# Changing a nanobody against an exo-alpha-sialidase

A glutamate stands out in this site on an Actinomycetota exo-alpha-sialidase: it places a charge at the head of a strand otherwise made of valines and an alanine. All structures and binding outcomes here are computed, and none has been checked by experiment.

Target sequence: MTRAFVGCDLGTVEIDLDDEEVVAVVDEPLERSPPPTVDLPLVVAADAHGSTVVAVVDRRPPLVVSHDGGATWREAGAGLPRGVDVAISPDHPDLVLFATEERLHLSRDGGRFWHALAVELPGIAAVSFVA

Starting nanobody: QVQLVESGGGLVQVGGSLRLSCVVSGSDIDLKLMGWYRQAPGKRREMVADIFKNGFTNYAGSVKGRFTISRDNAKKTSYLQMNNVKPEDTGVYYCRLVSEQEYWGQGTQVTVSS

Predicted structure:
């Protein structure tokens, strides 16, 4: 069972990613570990797992991915809107969650293809695979 | 103890309207997310609509524009207004409450007939 945690205007919302359902809402804000340092312009947020780094950038397309620790990058998320955060599953590194202000987008292949989740939430500011 | 009590189910003709209500009883629970699910015979339970405490809503695509969820926080009640009902809307409708955990009502039958 894969769960994600979303910091938004309602507090912290727990979502079952298999069923795309909200399963809990709590008042405590979502805490995030400090992001990795990314030597690129316009970085909004980033996450890393091993040599894979995914960053949200304030341009189109909104994502860039590196598999060599930030030495080289390719664009990702073509067609997706401006993002606010991104997270890589520590248990399943091909599983990547990208957040805009109201929508969540999930990749199961390391950021190549993205699926918008059905649930919408107000004022999304952060996402995590860890409570 | 938290209890969810649905009312308003019954028989409705195609194209007609029906309003479901769900009252939450019990003390000291924060009504963060209230919603409605439905289950037709032989099918999985599916989300119909939900509404957060601040009024933010989500709808299943199959009911958008026809159904409206609302809530009265003072009465601890959610409402599902079903307009222009179709035969595929037939099923058992369940009230759901999500806070730090989820709670379910017992369900109320809605039957759409021609």
């Amino acid at each position: 069972m894969t769960r994600a945690f979303v910091g938004c205007d309602l507090g912290t919302v727990e979502i079952d990613l298999d069923d795309e359902e909200v399963v809990a809402v709590v008042d405590e804000p979502l805490e995030r570990s400090p992001p990795p340092t990314v030597d690129l312009p316009l970085v909004v947020a980033a996450d890393a797992h091993g040599s894979t780094v995914v960053a949200v950038v304030d341009r189109r397309p909104p994502l860039v991915v590196s598999h060599d620790g930030g030495a080289t990058w390719r664009e990702a998320g073509a067609g997706l809107p401006r993002g606010v955060d991104v997270a890589i599953s520590p248990d399943h590194p091909d599983l990547v969650l990208f957040a805009t202000e109201e929508r969540l987008h999930l990749s199961r292949d390391g950021g190549r293809f993205w699926h918008a989740l059905a649930v919408e939430l107000p004022g999304i500011a952060a996402v995590s695979f860890v409570a | 103890q938290v209890q969810l009590v649905e009312s308003g189910g019954g028989l409705v003709q195609v194209g007609g309207s029906l309003r479901l209500s769900c009252v939450v009883s019990g003390s000291d629970i924060d009504l963060k997310l209230m919603g409605w699910y439905r289950q037709a015979p032989g099918k999985r339970r599916e989300m119909v609509a939900d509404i957060f405490k601040n009024g933010f809503t989500n709808y299943a695509g199959s009911v958008k524009g026809r159904f409206t969820i609302s809530r009265d926080n003072a009465k601890k009640t959610s409402y599902l207004q079903m307009n222009n009902v179709k035969p595929e809307d037939t099923g058992v409708y369940y009230c759901r409450l999500v806070s730090e955990q989820e709670y379910w009502g017992q369900g109320t039958q809605v039957t759409v007939s021609s």

Numbering is sequential along each chain, not by an antibody scheme. That glutamate, target Glu21, lies against the binder's framework Tyr37. The binder's CDR3 loop follows the strand, with Arg96 and Ser99 hydrogen bonding to the backbone of target Val22 and Val25. In CDR1, Leu33 touches target Val22 and Lys32 forms a salt bridge with target Asp27. In CDR2, Phe52 and Phe56 cover a neighbouring patch of target loops, comprising Leu10 and Glu120 to Pro122.

Round 1. The binder bearing V98Y is predicted to perform like the starting design. In CDR3, valine rests on target Val23 and Ala24, whereas the larger tyrosine lies over Ala24 and Val25. New packing appears elsewhere, but binder Lys32 and Ser99 lose their hydrogen bonds to target Val25, so gains and losses may cancel. The starting design remains the current lead.

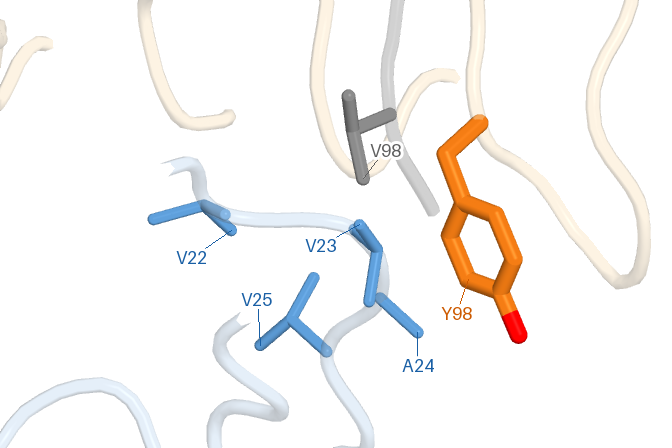
V98Y is shown with the old side chain in gray, the new one in orange and target Val22 to Val25 in blue. Here and below, any dashes link polar atoms that lie close in one sampled model; the text goes by what most predictions agree on, which may be fewer bonds.

Round 2. The computed outcome of E102Y for target engagement is an improvement. This CDR3 glutamate has no steady contact, while tyrosine lies against target Val23, and binder Asn58, Arg96 and Val98 gain packing too. Covering a valine may help, as may removing a negative charge near an acidic site. This variant becomes the current lead.

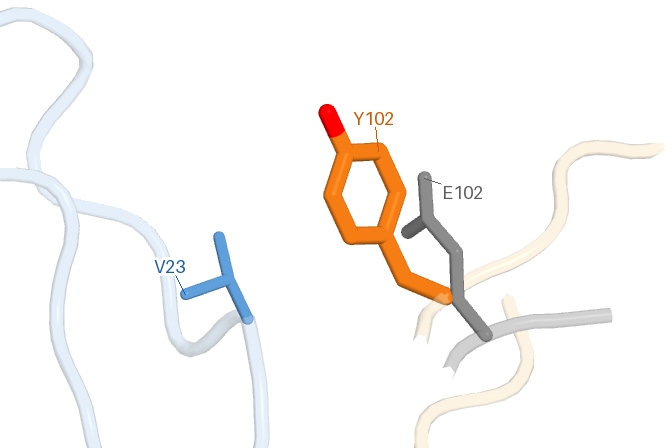
E102Y is shown beside target Val23.

Round 3. With V98Y, now added to the new lead, the model reports severely impaired binding. Valine here touches target Val22, Val23 and Ala24, but the tyrosine variant cannot be placed reliably. Only position 102 differs from round 1, showing how much a change can depend on its background. The lead keeps Val98.

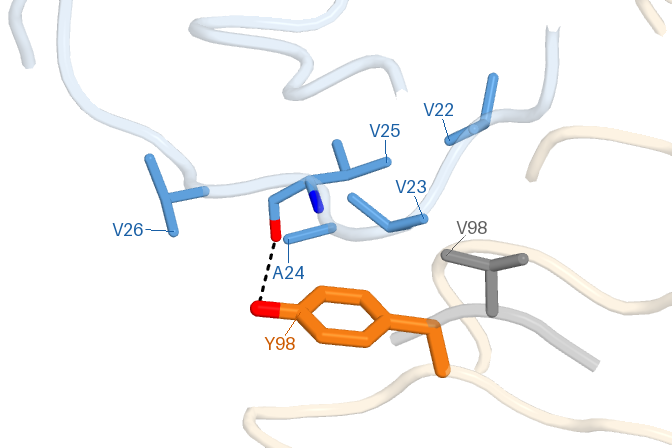
V98Y is shown along target Val22 to Val26.

Round 4. In the presence of K53R, F56Y and V98Y, modelled binding appears greatly diminished. In the lead, CDR2 Lys53 has no lasting target contact, Phe56 covers target Glu120 to Pro122, and Val98 sits on the strand. No dependable pose emerges, and the set is dropped. V98Y could account for the loss alone, so little is learned about its companions.

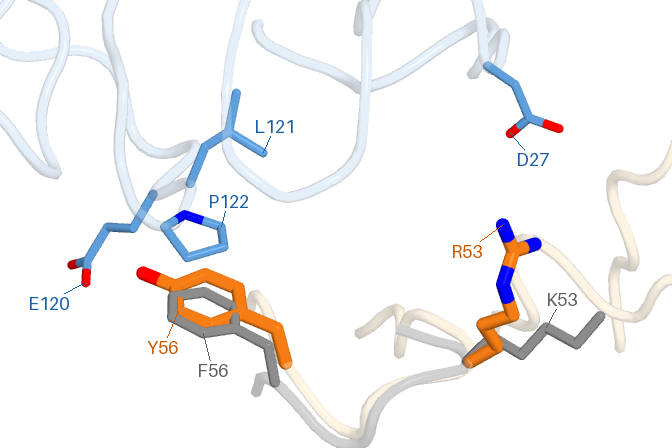
F56Y and K53R are shown with target Asp27 and Glu120 to Pro122.

Round 5. After F52L, R96P and Y102M, the binder is expected to bind far more loosely. The lead uses Phe52 against target Leu10 and Leu121, Tyr102 against Val23, and Arg96 for a salt bridge to Glu21 and a hydrogen bond to Val22. Proline can supply neither arginine interaction, but with three changes and an uncertain pose, the cause stays open. None is kept.

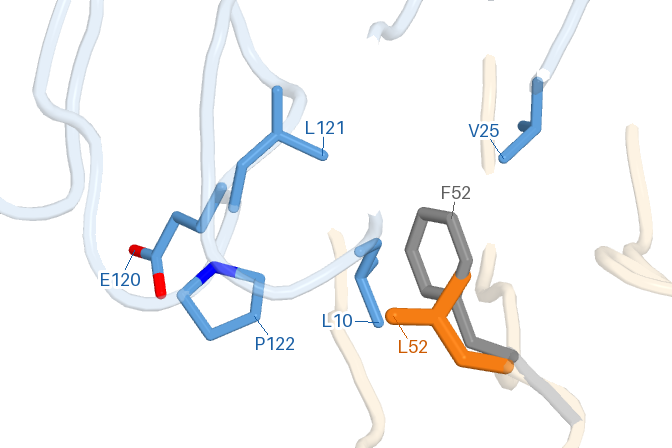
F52L is laid onto the earlier design's pose, near target Leu10, Val25 and Leu121.

Round 6. The binder bearing F56L is predicted to fall far short of the current lead and is set aside. Phenylalanine spans target Glu120, Leu121 and Pro122, while the leucine variant finds no convincing placement. Both side chains are hydrophobic, which suggests that this loop needs the broad, flat face of a ring.

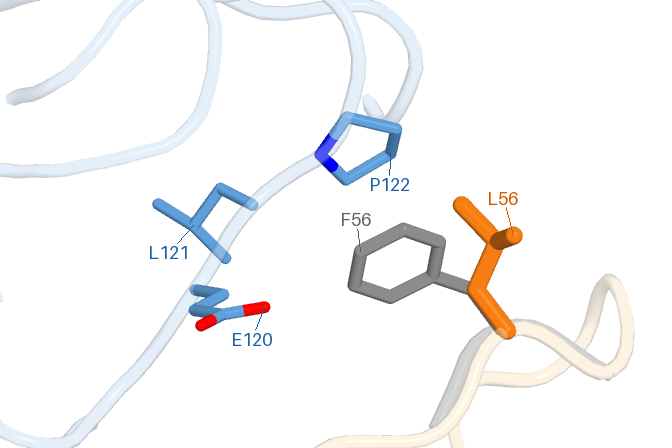
F56L is overlaid on the earlier design's pose beside target Glu120, Leu121 and Pro122.

Round 7. The computed outcome of F56Y, N58L and V98Y together is an improvement. Tyr56 keeps a ring on target Pro122, reaches Leu10 and hydrogen bonds to the Glu120 backbone. In CDR2, Leu58 gives up asparagine's bond to that backbone and only grazes the target, while Tyr98 narrows its position's contacts to target Ala24. The binder shifts: framework Arg44 forms a salt bridge with target Asp19, and framework Met47 gains packing and a backbone hydrogen bond with Glu21, while binder Lys32 loses its bonds to Val25 and Asp27. The shift may be why Tyr98 now fits, though no single change can be credited. All three enter the current lead.

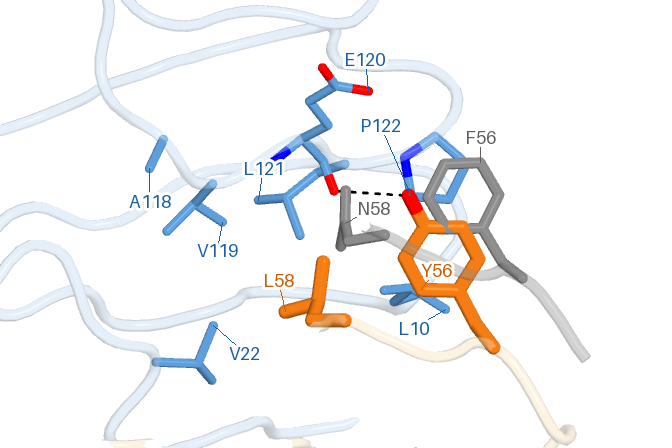
F56Y and N58L are shown with target Leu10, Val22 and Ala118 to Pro122.

Round 8. For F52T, L58N and Y102R, the model gives much weaker binding. In the lead, Phe52 nestles among target Leu10, Val22 and Val25, Leu58 makes slight contact, and Tyr102 both touches Val23 and hydrogen bonds to its backbone. Small, polar threonine would probably leave the hydrophobic patch poorly covered, but there is no trustworthy pose to confirm it. The lead stands.

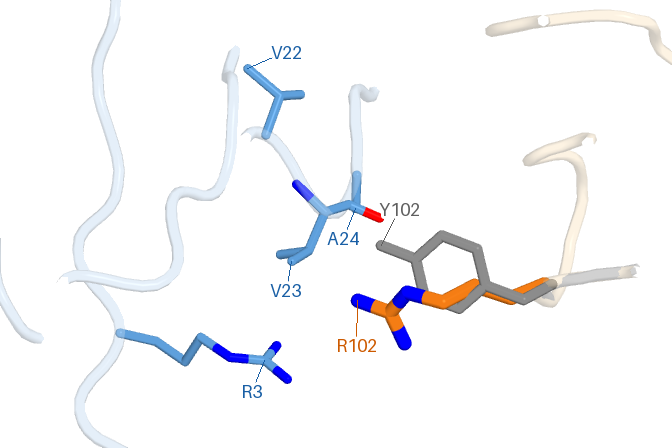
Y102R is laid onto the earlier design's pose, with target Arg3 and Val22 to Ala24.

Round 9. With D50E, Y98F and Y102F present, predicted binding appears sharply diminished. CDR2 Asp50, which only brushes target Val22, grows longer, and the rings facing Ala24 and Val23 lose their hydroxyls. Each change is conservative, yet the variant has no reliable pose, leaving no new contacts to explain the loss. It is discarded.

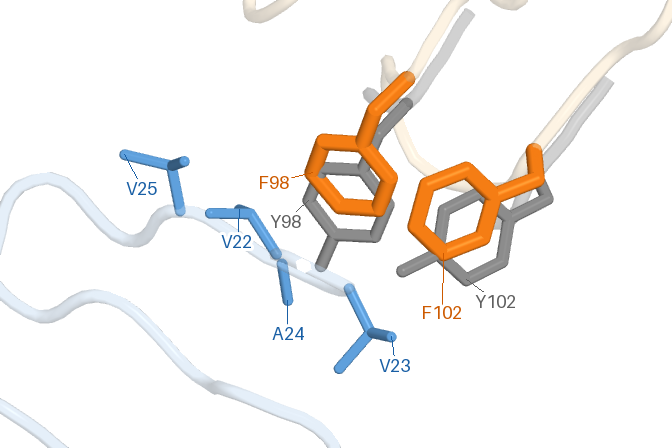
Y98F and Y102F are shown along target Val22 to Val25.

Round 10. After Y98L, the binder is expected to hold the target much more loosely. Leucine keeps tyrosine's contact with target Ala24 and adds Val23, and binder Lys64 gains a salt bridge to Glu120. However, binder Met47 loses both its packing and its hydrogen bond with target Glu21, which may outweigh those additions. Tyr98 stays.

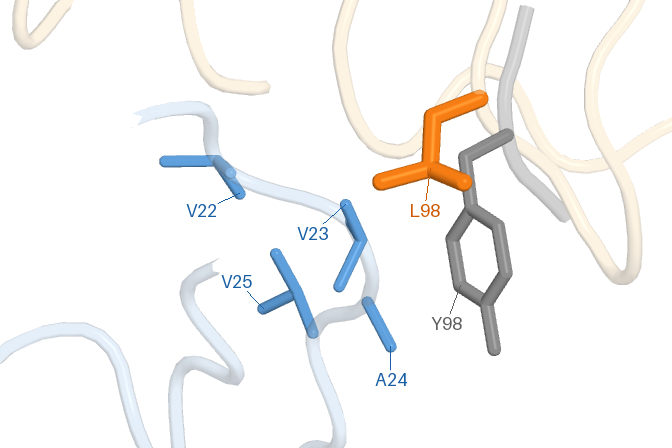
Y98L is shown beside target Val22 to Val25.

Round 11. The binder bearing Y98F is predicted to underperform the current lead by a wide margin. Only a hydroxyl is removed, and the ring still rests on target Ala24, but binder Met47 again loses its hydrogen bond to Glu21. Tyrosine may support this pose indirectly, though its contacts do not show how. It is retained.

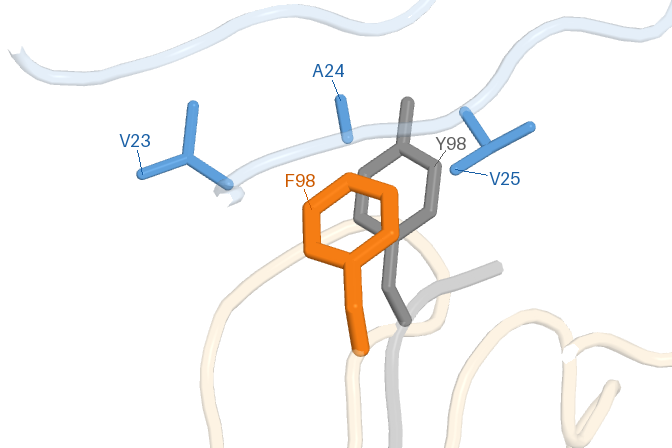
Y98F is shown with target Val23, Ala24 and Val25.

Round 12. The modelled outcome of F52I, Y56Q and Y102Q is a large loss. Three rings disappear, two from around target Leu10 and one from Val23, and the binder's position becomes uncertain. Losing the ring at 56 echoes round 6, although the effects cannot be separated here. The lead is unchanged.

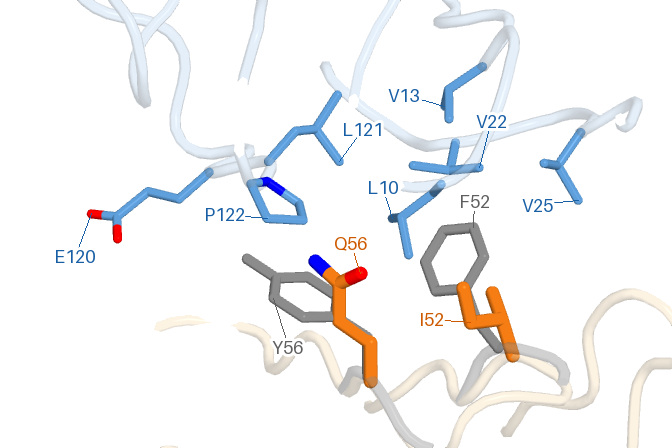
Y56Q and F52I are overlaid on the earlier design's pose, near target Leu10, Val22, Val25 and Pro122.

Round 13. For D50H, N54L and R96F, the model reports strongly impaired binding. In the lead's CDR2, Asp50 and Asn54 merely skim target Val22 and Leu10, whereas Arg96 hydrogen bonds to the Val22 backbone. A phenylalanine side chain cannot make that bond, one plausible reason why the variant does not settle into a clear pose. These changes are dropped.

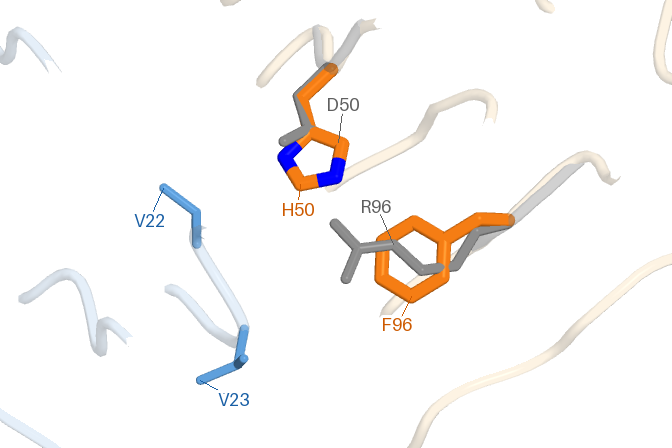
R96F and D50H are laid onto the earlier design's pose beside target Val22 and Val23.

Round 14. In the presence of L58W, computed binding appears greatly diminished. Leucine lies lightly against target Val22, Val119 and Glu120, and the tryptophan variant cannot be positioned with confidence. Light contact need not mean spare room: the indole is probably too bulky. Leu58 remains.

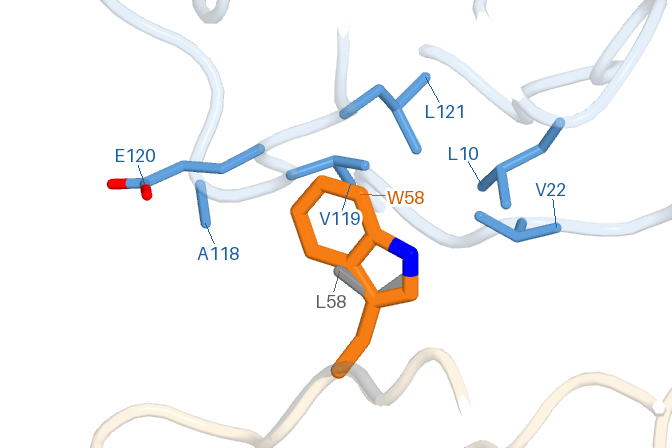
L58W is overlaid on the earlier design's pose among target Val22, Val119 and Glu120.

Round 15. After K32Y, L33A and Y56G, the binder is predicted to bind far more weakly. Lys32 hardly reaches target Val25 in the lead, but Leu33 covers Val22 and Tyr56 engages Leu10, Glu120 and Pro122. Alanine and glycine remove much of that surface, which could explain the lack of a credible pose. The lead carries on.

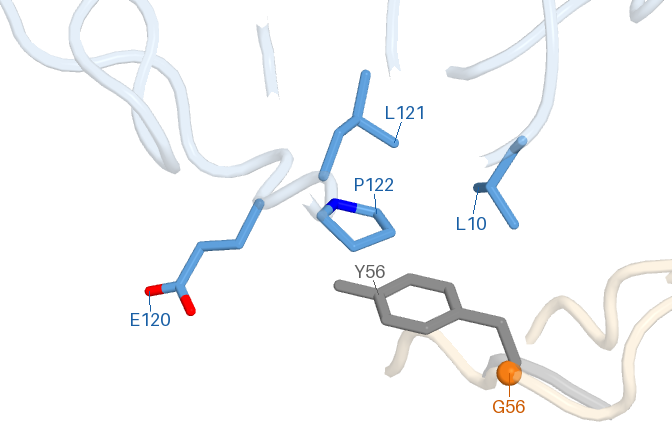
Y56G is laid onto the earlier design's pose, with target Leu10 and Glu120 to Pro122.

Round 16. The binder bearing R96K fares far worse than the current lead in the model. Lysine keeps the charge but loses the hydrogen bond to target Val22 and finds no steady partner. Binder Met47 also loses its bond to Glu21. Arginine's longer reach and multiple hydrogen bond donors seem to matter, and it stays.

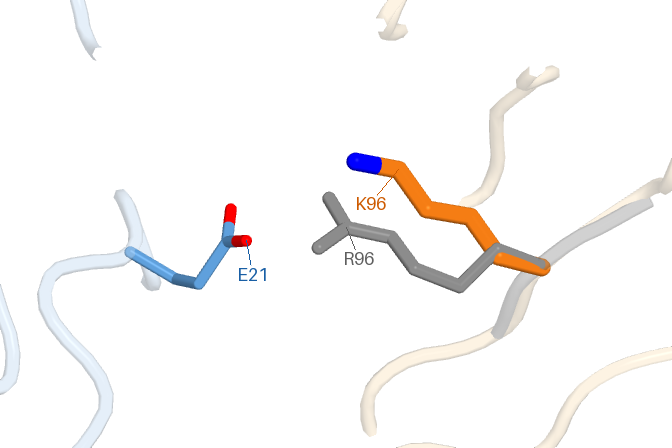
R96K is shown near target Glu21, with the old binder laid onto the new pose.

Round 17. The predicted outcome of Y102R is a large improvement. Tyrosine's packing and hydrogen bond with target Val23 vanish, and arginine sits near the like charge of target Arg3, so its own contacts do not explain the gain. The benefit may be indirect: binder Arg96 now bonds to the backbone of Val23 as well as Val22, and Lys32 regains packing against Val25. The loss in round 8 therefore probably involved the accompanying changes. This variant becomes the current lead.

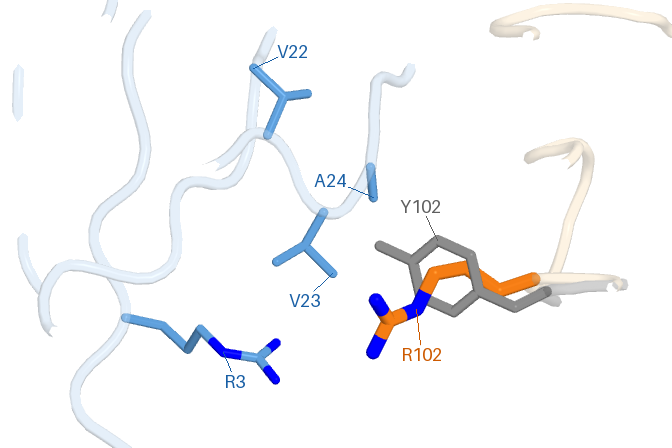
Y102R is shown with target Arg3 and Val22 to Ala24.

The round 17 design is the best overall. It carries F56Y, N58L, V98Y and E102R relative to the start, and is predicted to bind far better, with a confidently modelled interface.

Final nanobody: QVQLVESGGGLVQVGGSLRLSCVVSGSDIDLKLMGWYRQAPGKRREMVADIFKNGYTLYAGSVKGRFTISRDNAKKTSYLQMNNVKPEDTGVYYCRLYSEQRYWGQGTQVTVSS

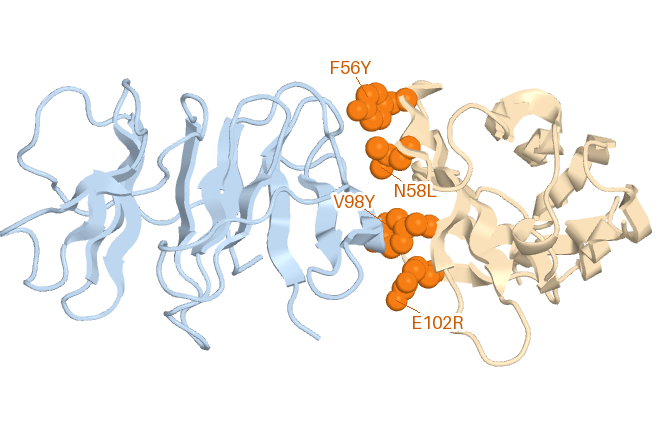
The whole final complex shows the target in pale blue, the binder in pale orange and the side chains that differ from the start as orange spheres.

Against this target, the predictions favor a binder that covers the hydrophobic surface and hydrogen bonds to exposed backbone. In CDR2, that means an aromatic ring at 56, with tyrosine reaching target Leu10, Glu120 and Pro122. It probably also means Phe52 over Leu10, Val22 and Val25, although that position is never changed alone. In CDR3, they favor Arg96 on the backbone of target Val22 and Val23, Tyr98 over Ala24 when accompanied by Tyr56 and Leu58, and arginine at 102. The framework meets the acidic residues, with Tyr37 and Met47 on target Glu21 and Arg44 on Asp19. The predictions disfavor leucine at 56, a side chain as bulky as tryptophan at 58, and even the mild-looking changes R96K and Y98F.